Side-chain swaps in a minibinder against a Bacillales NADPH-dependent FMN reductase-like domain-containing protein

Target sequence: MADRNLKIAMICGSLRKQSYNRKLLEVMIEKKPSHWQMKEIEIDTIPFFNQDIEAEGDPESVQQLKEAIDEAIDEADGVIVVSPEYNSGSPAVLKNALDWASRPAKGTVLKHKPFALAGASPGGAGTVQSQGQTRQTLLTLDAYIMPGPKIMVGSVHNKLSEDQSEIADEATIKRVEKFLSAFEEWMLHFK

Starting binder sequence: SRLIMQLMEAAYYGEGRPAAEILAYIERRGFDELAAIFREAYALSENGDVDDIFYYMIKLLPLPQ

Predicted starting complex, target first:
């Protein structure tokens, strides 16, 4: 048996507790292989990226938050980003976390890190433009983005359980299972 | 490796494109081994669905040594 525990970092681009994208993330946690350790990276407390802050090296709060993000990414065998689409683009909090993790540009923890992108929205396209923007950012930083399958859950408000507490659409859940299976194989190509 | 980088290039070209256009690109670039993998993945896929094709391509790529 060559399988070992894999560390999967998750980044949720929505801060709302009842967001569609938190529900999508919960499907992934429920359906993950048993040998995955999934852990969400907290991204809501680091201030907006600012090179003056970076240069001054505020000795406590900001440096500790950046180090925590960097360590979580560096330790992970792969990163799954689950994000909404706001105004045809990615959320500011997600872009900010990636901007901090990209520093310093030489030796960024993002370089050569396997990534997979997913999203849900009430719109028909299911976060296609948000994922495009995030893909462009990660490609510039030389991350290894899984080419497919992609998770773009459109019309997600129609895919919930009767009490609206979780995503229940069978086709969506099957797509998530395939996505997770493919991501395991993707990560193995880079070990 | 070379094959994985070719796969990522084809995936970036193929965003939003049907399977036939992605294969034509792969062939135009001379990525013969990747083209063979693409055709095998296509045969395994549900009616040439592009996400399904990439799913099988990832599984068909040789693992690094």
């Amino acid at each position: 048996m060559a399988d070992r525990n894999l560390k999967i970092a998750m980044i949720c681009g929505s801060l709302r507790k009842q967001s569609y994208n938190r529900k999508l993330l919960e499907v992934m946690i429920e359906k993950k292989p048993s040998h995955w350790q999934m852990k969400e990276i907290e991204i809501d407390t680091i201030p907006f990226f600012n090179q003056d802050i970076e240069a001054e090296g505020d000795p406590e709060s900001v440096q500790q938050l950046k180090e925590a993000i960097d360590e979580a990414i560096d330790e992970a065998d792969g990163v799954i980003v689950v994000s909404p689409e706001y105004n045809s683009g990615s959320p500011a909090v997600l872009k900010n976390a990636l901007d901090w993790a990209s520093r310093p540009a030489k030796g960024t923890v993002l370089k050569h890190k396997p990534f997979a992108l997913a999203g849900a929205s009430p719109g028909g396209a299911g976060t296609v433009q948000s994922q495009g923007q995030t893909r462009q950012t990660l490609l510039t930083l030389d991350a290894y983005i899984m080419p497919g399958p992609k998770i773009m859950v459109g019309s997600v408000h129609n895919k919930l359980s009767e009490d609206q507490s979780e995503i229940a659409d069978e086709a969506t859940i099957k797509r998530v299972e395939k996505f997770l299976s493919a991501f395991e194989e993707w990560m193995l190509h880079f070990k | 490796s070379r094959l994985i980088m070719q796969l990522m290039e084809a995936a970036y070209y193929g965003e939003g494109r049907p399977a036939a256009e992605i294969l034509a690109y792969i062939e135009r670039r001379g990525f013969d081994e990747l083209a063979a993998i693409f055709r095998e993945a296509y045969a395994l896929s549900e009616n040439g669905d592009v996400d399904d094709i990439f799913y099988y391509m990832i599984k068909l790529l040789p693992l690094p040594q």

All structures here are predicted, and every binding outcome is computed from their interfaces rather than measured.

1. The first mutant applies Y12E/A35V/L61I/P64R to the starting binder, the initial working design. Binder Tyr12 rests against target Leu139, Leu61 and Pro64 lie against target His189, and Ala35 has no consistent partner. Relative to the working design, the mutant is predicted to bind far worse. No reliable bound arrangement emerges, so the loss cannot be traced to any one swap.

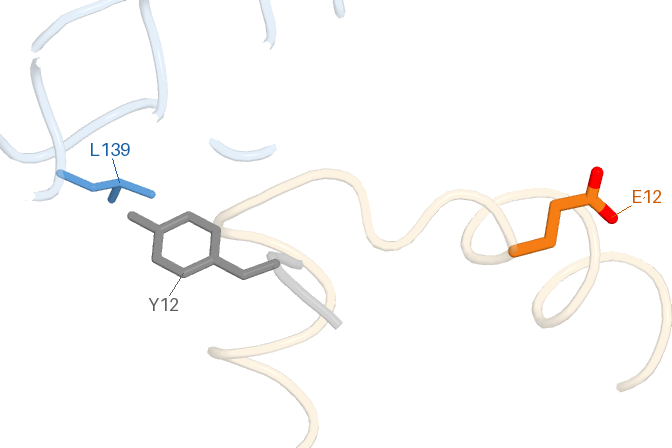
Y12E overlaid on the earlier design's pose near target Leu139, with the old side chain gray, the new one orange and target residues blue. These views use one predicted model apiece and draw its polar contacts as dashes; the text goes by what most predictions agree on, which may be fewer bonds.

2. I58Y/L61S alters Ile58, which reaches from binder helix 4 to target Met146, Pro147, Glu185, Trp186 and His189, and Leu61, also against His189. The computed effect on binding is unfavorable. Tyr58 gains target Gly148 and Ala182 but gives up Glu185 and the backbone hydrogen bond to His189, which Ser61 only grazes. Binder Met8 and Tyr55 also lose contacts, suggesting that the bulkier ring, the shorter serine or both unsettle the packing.

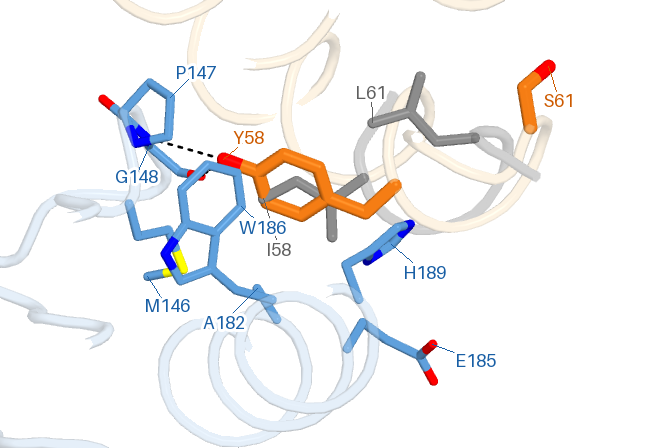
I58Y/L61S among target Met146, Pro147, Gly148, Glu185, Trp186 and His189.

3. D51I/L61Y/P62T/L63H replaces binder Asp51, which touches target Pro149 and hydrogen-bonds to the Lys150 backbone, along with three tail residues near target His189. With these swaps in place, predicted engagement is far weaker than for the working design. The binder cannot be placed with confidence. An isoleucine side chain cannot form the aspartate's hydrogen bond, although the altered tail may also contribute.

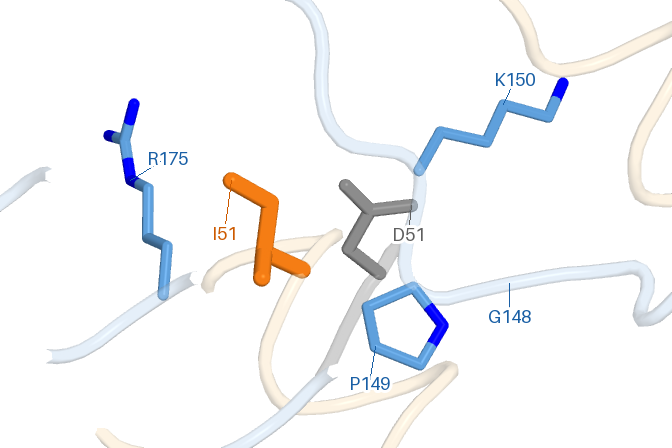
D51I beside target Gly148, Pro149, Lys150 and Arg175.

4. I4V/E15R/D51T/D52T shortens binder Ile4, which meets target Phe190, and removes three acids: Glu15 and Asp52, salt-bridged to target Arg135 and Lys178, and Asp51, bonded to the target Lys150 backbone. The mutant is expected to bind far worse than the working design. It has no dependable pose, but losing negative charge opposite basic residues, while setting one arginine near another, plausibly spoils the electrostatic match.

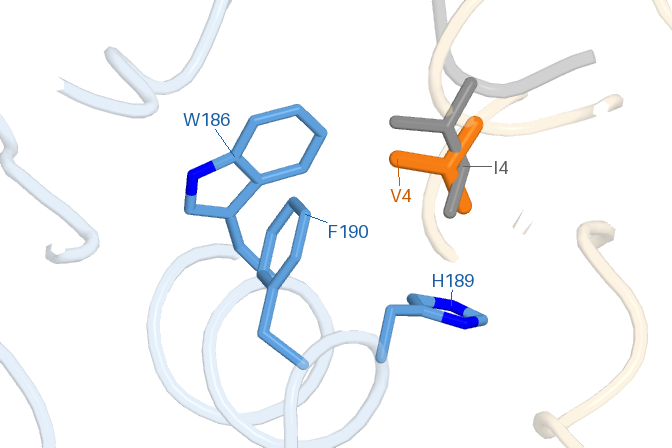
I4V beside target Trp186, His189 and Phe190.

5. D51Q/I58R/L61S/P64K changes binder Asp51 at target Pro149 and Lys150, Ile58 in the patch around target Met146 and Trp186, and Leu61 and Pro64 at target His189. The predicted effect is strongly unfavorable. The modelled complex is too uncertain to show new contacts. Placing a charged arginine in a largely nonpolar site is one possible cost among several.

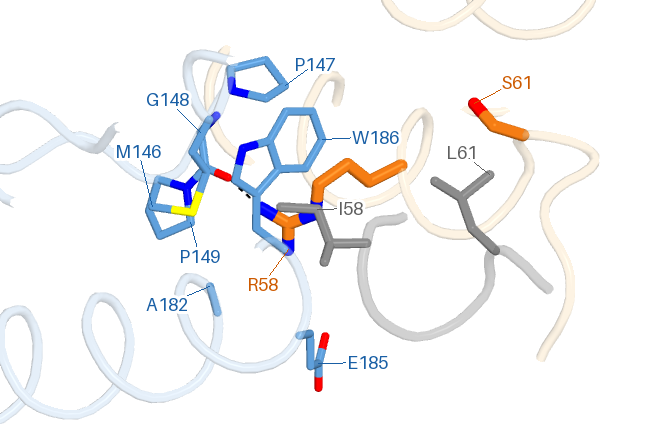
I58R/L61S with target Met146, Pro147, Ala182, Glu185 and Trp186.

6. Y12N/D51I/K59E replaces binder Tyr12 at target Leu139, Asp51 at target Pro149 and Lys150, and Lys59, which brushes target Glu185. With these swaps, the target is engaged far less well in the prediction. No convincing placement results. Loss of the Asp51 hydrogen bond and repulsion between Glu59 and Glu185 are candidate causes, though neither is tested alone.

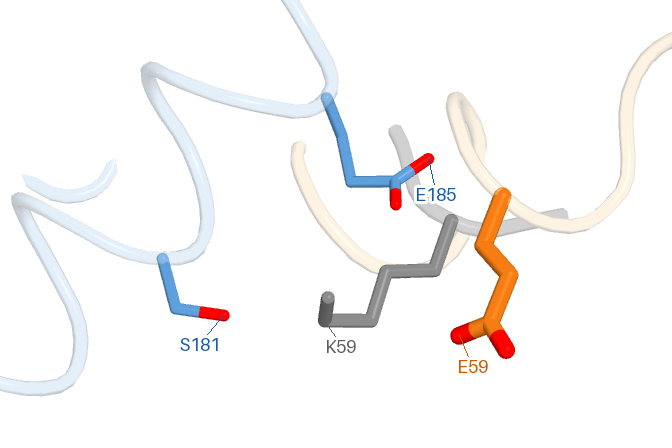
K59E overlaid on the earlier design's pose near target Ser181 and Glu185.

7. F54Y/K59S modifies binder helix 4, where Phe54 lies over target Pro147 and Gly148 and Lys59 skims target Glu185. Relative to the working design, this mutant is predicted to bind better, and both swaps are carried forward. Tyr54 keeps the same partners and Ser59 remains marginal, while binder Ile58 loses its contact with Pro147. The contacts do not explain the gain.

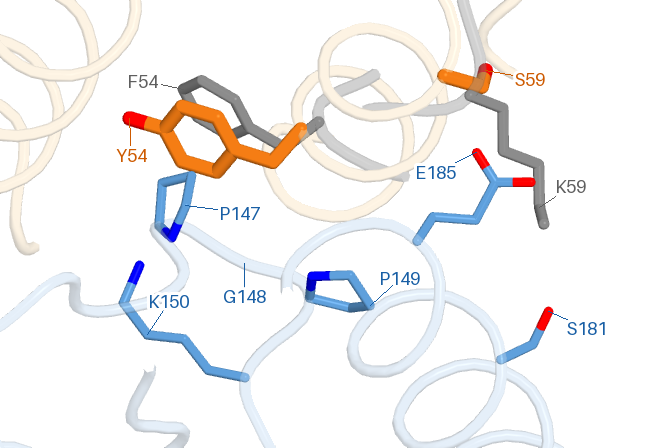
F54Y/K59S with target Pro147, Gly148, Ser181 and Glu185.

8. D52Y/P64Y puts tyrosines in place of binder Asp52, the salt-bridge partner of target Lys178, and Pro64, which leans on target His189. The computed effect on binding is unfavorable. Tyr52 still touches Lys178 but cannot pair with its charge, and Tyr64 finds no stable partner. These losses appear to outweigh a new salt bridge between binder Asp51 and target Arg175.

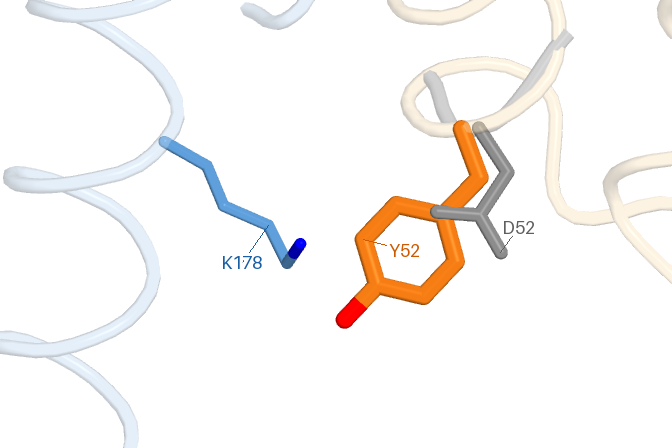
D52Y beside target Lys178.

9. E15F/P18S/L63R involves three binder loop residues. Glu15 pairs with target Arg135 and hydrogen-bonds to the Gly132 backbone, Pro18 has no regular contact, and Leu63 meets target His189. With these swaps in place, predicted engagement improves, and the mutant becomes the working design. Phe15 spreads across target Val128, Gln131, Gly132, Arg135, Lys150 and Met152, while Arg63 pairs with target Glu185 and touches Leu188. Binder Asp51 gains a salt bridge to Lys150, and the binder Ala11 backbone bonds to Arg135. The ring's broad packing is a likely contributor, though it is not isolated.

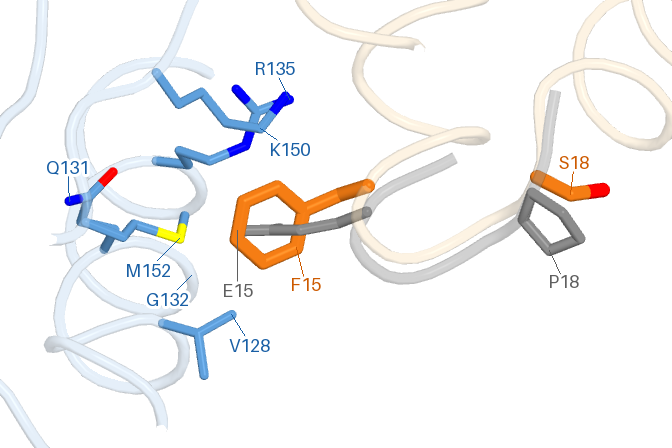
E15F/P18S with target Val128, Gln131, Gly132, Arg135, Lys150 and Met152.

10. D51I/D52Y removes the adjacent binder aspartates that now pair with target Lys150 and Lys178. The mutant is predicted to bind far worse than the working design. Ile51 retains only target Pro149 and Tyr52 lies along Lys178, so both salt bridges and the hydrogen bond to the Lys150 backbone disappear. Packing alone seems a poor substitute for charge pairing on this basic part of the target.

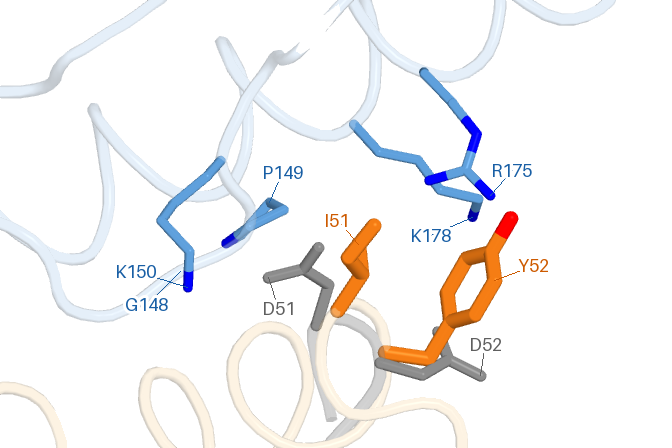
D51I/D52Y with target Pro149, Lys150, Arg175 and Lys178.

11. M8I/S59K/L61I/R63L changes Met8 of binder helix 1, seated against target Tyr144 and Trp186; Ser59, now without a steady partner; Leu61, now only grazing target His189; and Arg63, at target Glu185 and Leu188. The modelled effect is favorable, and all four swaps are kept. Ile8 holds the same partners, Lys59 hydrogen-bonds to target Ser181, Ile61 settles against His189, and Leu63 covers Leu188 and His189. Closer tail packing and the new hydrogen bond may together more than repay the lost Glu185 salt bridge.

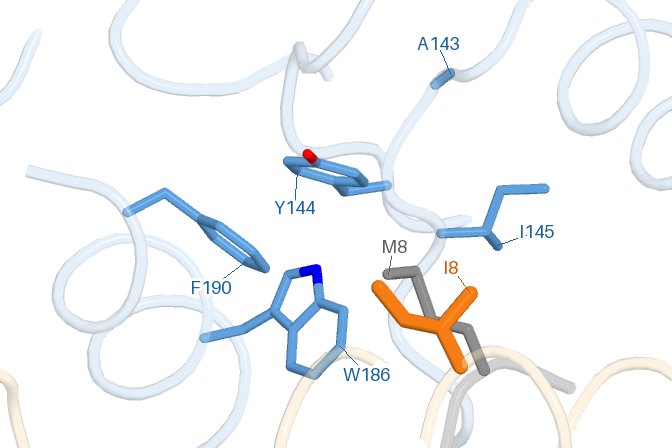
M8I among target Tyr144, Ile145, Trp186 and Phe190.

12. A11Y/Y12F/D51Y alters binder Ala11, which touches target Pro147 and bonds through its backbone to Arg135; Tyr12, on target Leu139; and Asp51, anchored at target Pro149 and Lys150. With these rings in place, the target is expected to be engaged far worse. Tyr11 and Phe12 both reach target Arg135 and Ile145, but the backbone bond is gone, and Tyr51 merely rests on Lys150. Binder Phe15 also loses target Val128, Gly132 and Lys150, suggesting that added bulk displaces better interactions.

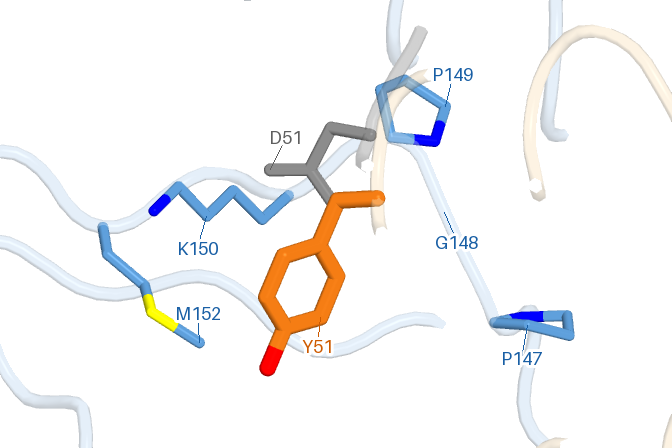
D51Y with target Pro147, Gly148, Pro149, Lys150 and Met152.

13. M5I/I8L/L63F exchanges nonpolar binder residues: Met5 on target Tyr144, Ile8 on Tyr144 and Trp186, and Leu63 on target Leu188 and His189. Relative to the working design, predicted binding is worse. Leu8 and Phe63 keep those partners, but Ile5 scarcely reaches Tyr144. Binder Phe15 also slips from target Val128 and Met152, and Pro64 from His189, so changes of shape may shift the binder even when the chemistry is conserved.

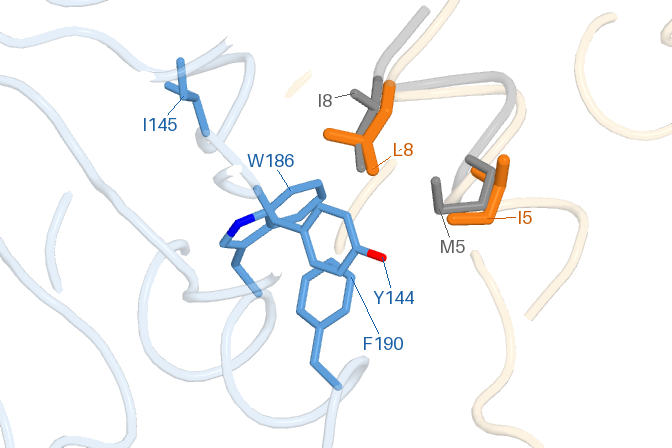
M5I/I8L with target Tyr144, Ile145, Trp186 and Phe190.

14. F15M/L63R replaces binder Phe15, spanning target Val128, Gly132, Arg135, Lys150 and Met152, and Leu63, at target Leu188 and His189. The computed effect is unfavorable. Met15 keeps only Arg135, which loses its bond to the binder Ala11 backbone. Because Arg63 preserves the leucine's partners and adds a salt bridge to target Glu185, the missing ring is the likelier cause.

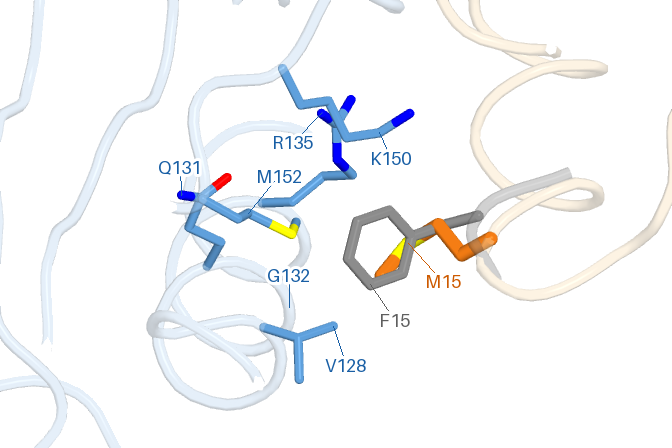
F15M with target Val128, Gly132, Arg135, Lys150 and Met152.

15. M5R/Y12E/P64R introduces charges at binder Met5, Tyr12 and Pro64, which contact target Tyr144, Leu139 and His189, respectively. With these swaps, predicted engagement is about as good as before, and the working design stays unchanged. Glu12 still lies against Leu139, Arg5 has no lasting contact, and Arg64 just reaches target Lys191. These positions seem tolerant here, which cautions against blaming Y12E or P64R alone for the first mutant's result.

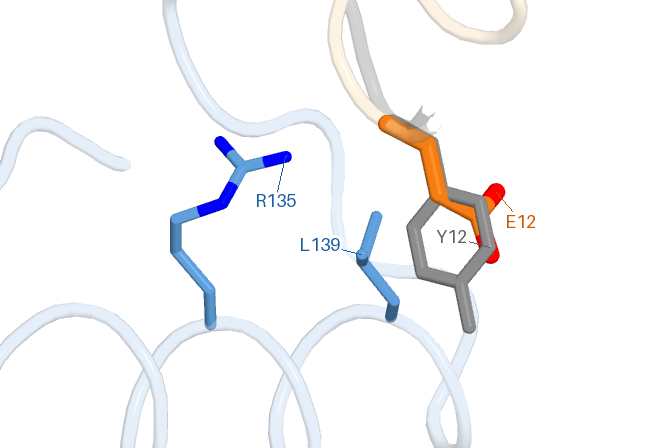
Y12E beside target Arg135 and Leu139.

16. I4L/F15L/L63S changes binder Ile4, against target Trp186, His189 and Phe190; Phe15, on the patch around target Gly132 and Met152; and Leu63, against target Leu188 and His189. The mutant is predicted to bind worse than the working design. Leu4 keeps its partners, but Leu15 touches only target Arg135 and Ser63 makes little contact. Arg135 gains binder Tyr12 as a neighbor but loses its bond to Ala11. Reduced packing at positions 15 and 63 plausibly accounts for the decline.

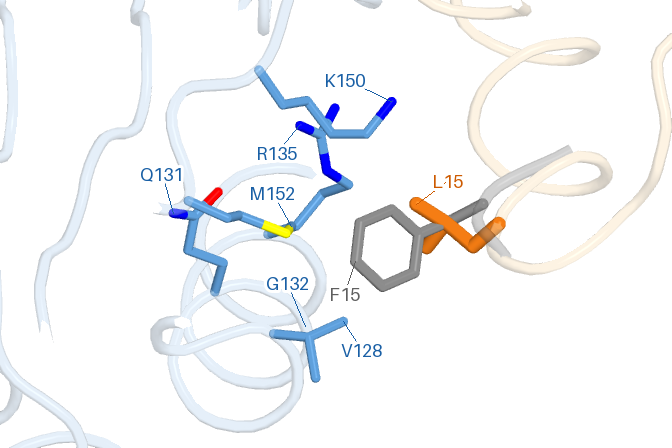
F15L with target Val128, Gly132, Arg135, Lys150 and Met152.

The best design overall is mutant 11, which differs from the start by M8I/E15F/P18S/F54Y/L61I, positions 59 and 63 having returned to their original residues. Its interface is confidently modelled, and it is predicted to bind far better than the starting binder.

Final binder sequence: SRLIMQLIEAAYYGFGRSAAEILAYIERRGFDELAAIFREAYALSENGDVDDIYYYMIKLIPLPQ

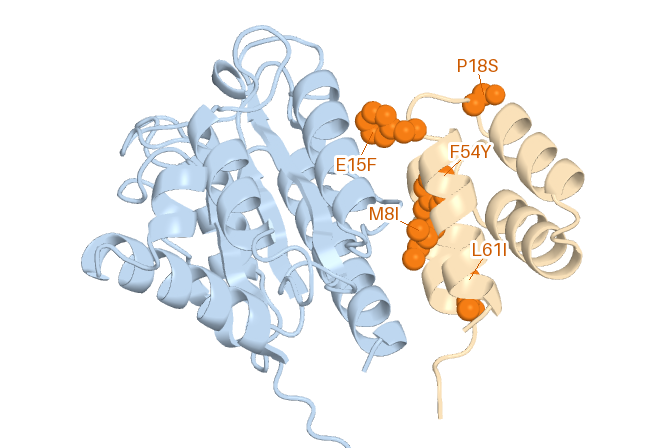
The whole final complex, with the target pale blue, the binder pale orange and side chains that differ from the start as orange spheres.

The predictions favor a binder with a nonpolar center and acids facing the target's lysines, although every mutant combines swaps, so single-position preferences remain inferences. Binder Ile4, Leu7, Ile8 and a small Ala11 on helix 1, with Tyr54, Tyr55 and Ile58 on helix 4, cover the target loop from Tyr144 to Pro149 and the helix bearing Trp186. An aromatic ring at binder position 15 reaches target Val128, Gly132 and Met152, which methionine and leucine miss. Aspartates at binder positions 51 and 52 complement target Lys150 and Lys178, Lys59 bonds to target Ser181, and aliphatic residues at 61 and 63 suit the surface around target His189.

Binder positions 5, 12 and 64 appear able to accept charge once the rest is in place. The predictions disfavor designs that remove either aspartate, crowd position 11, put tyrosine or arginine at 58, give up the ring at 15, or shrink the tail's packing residues to serine.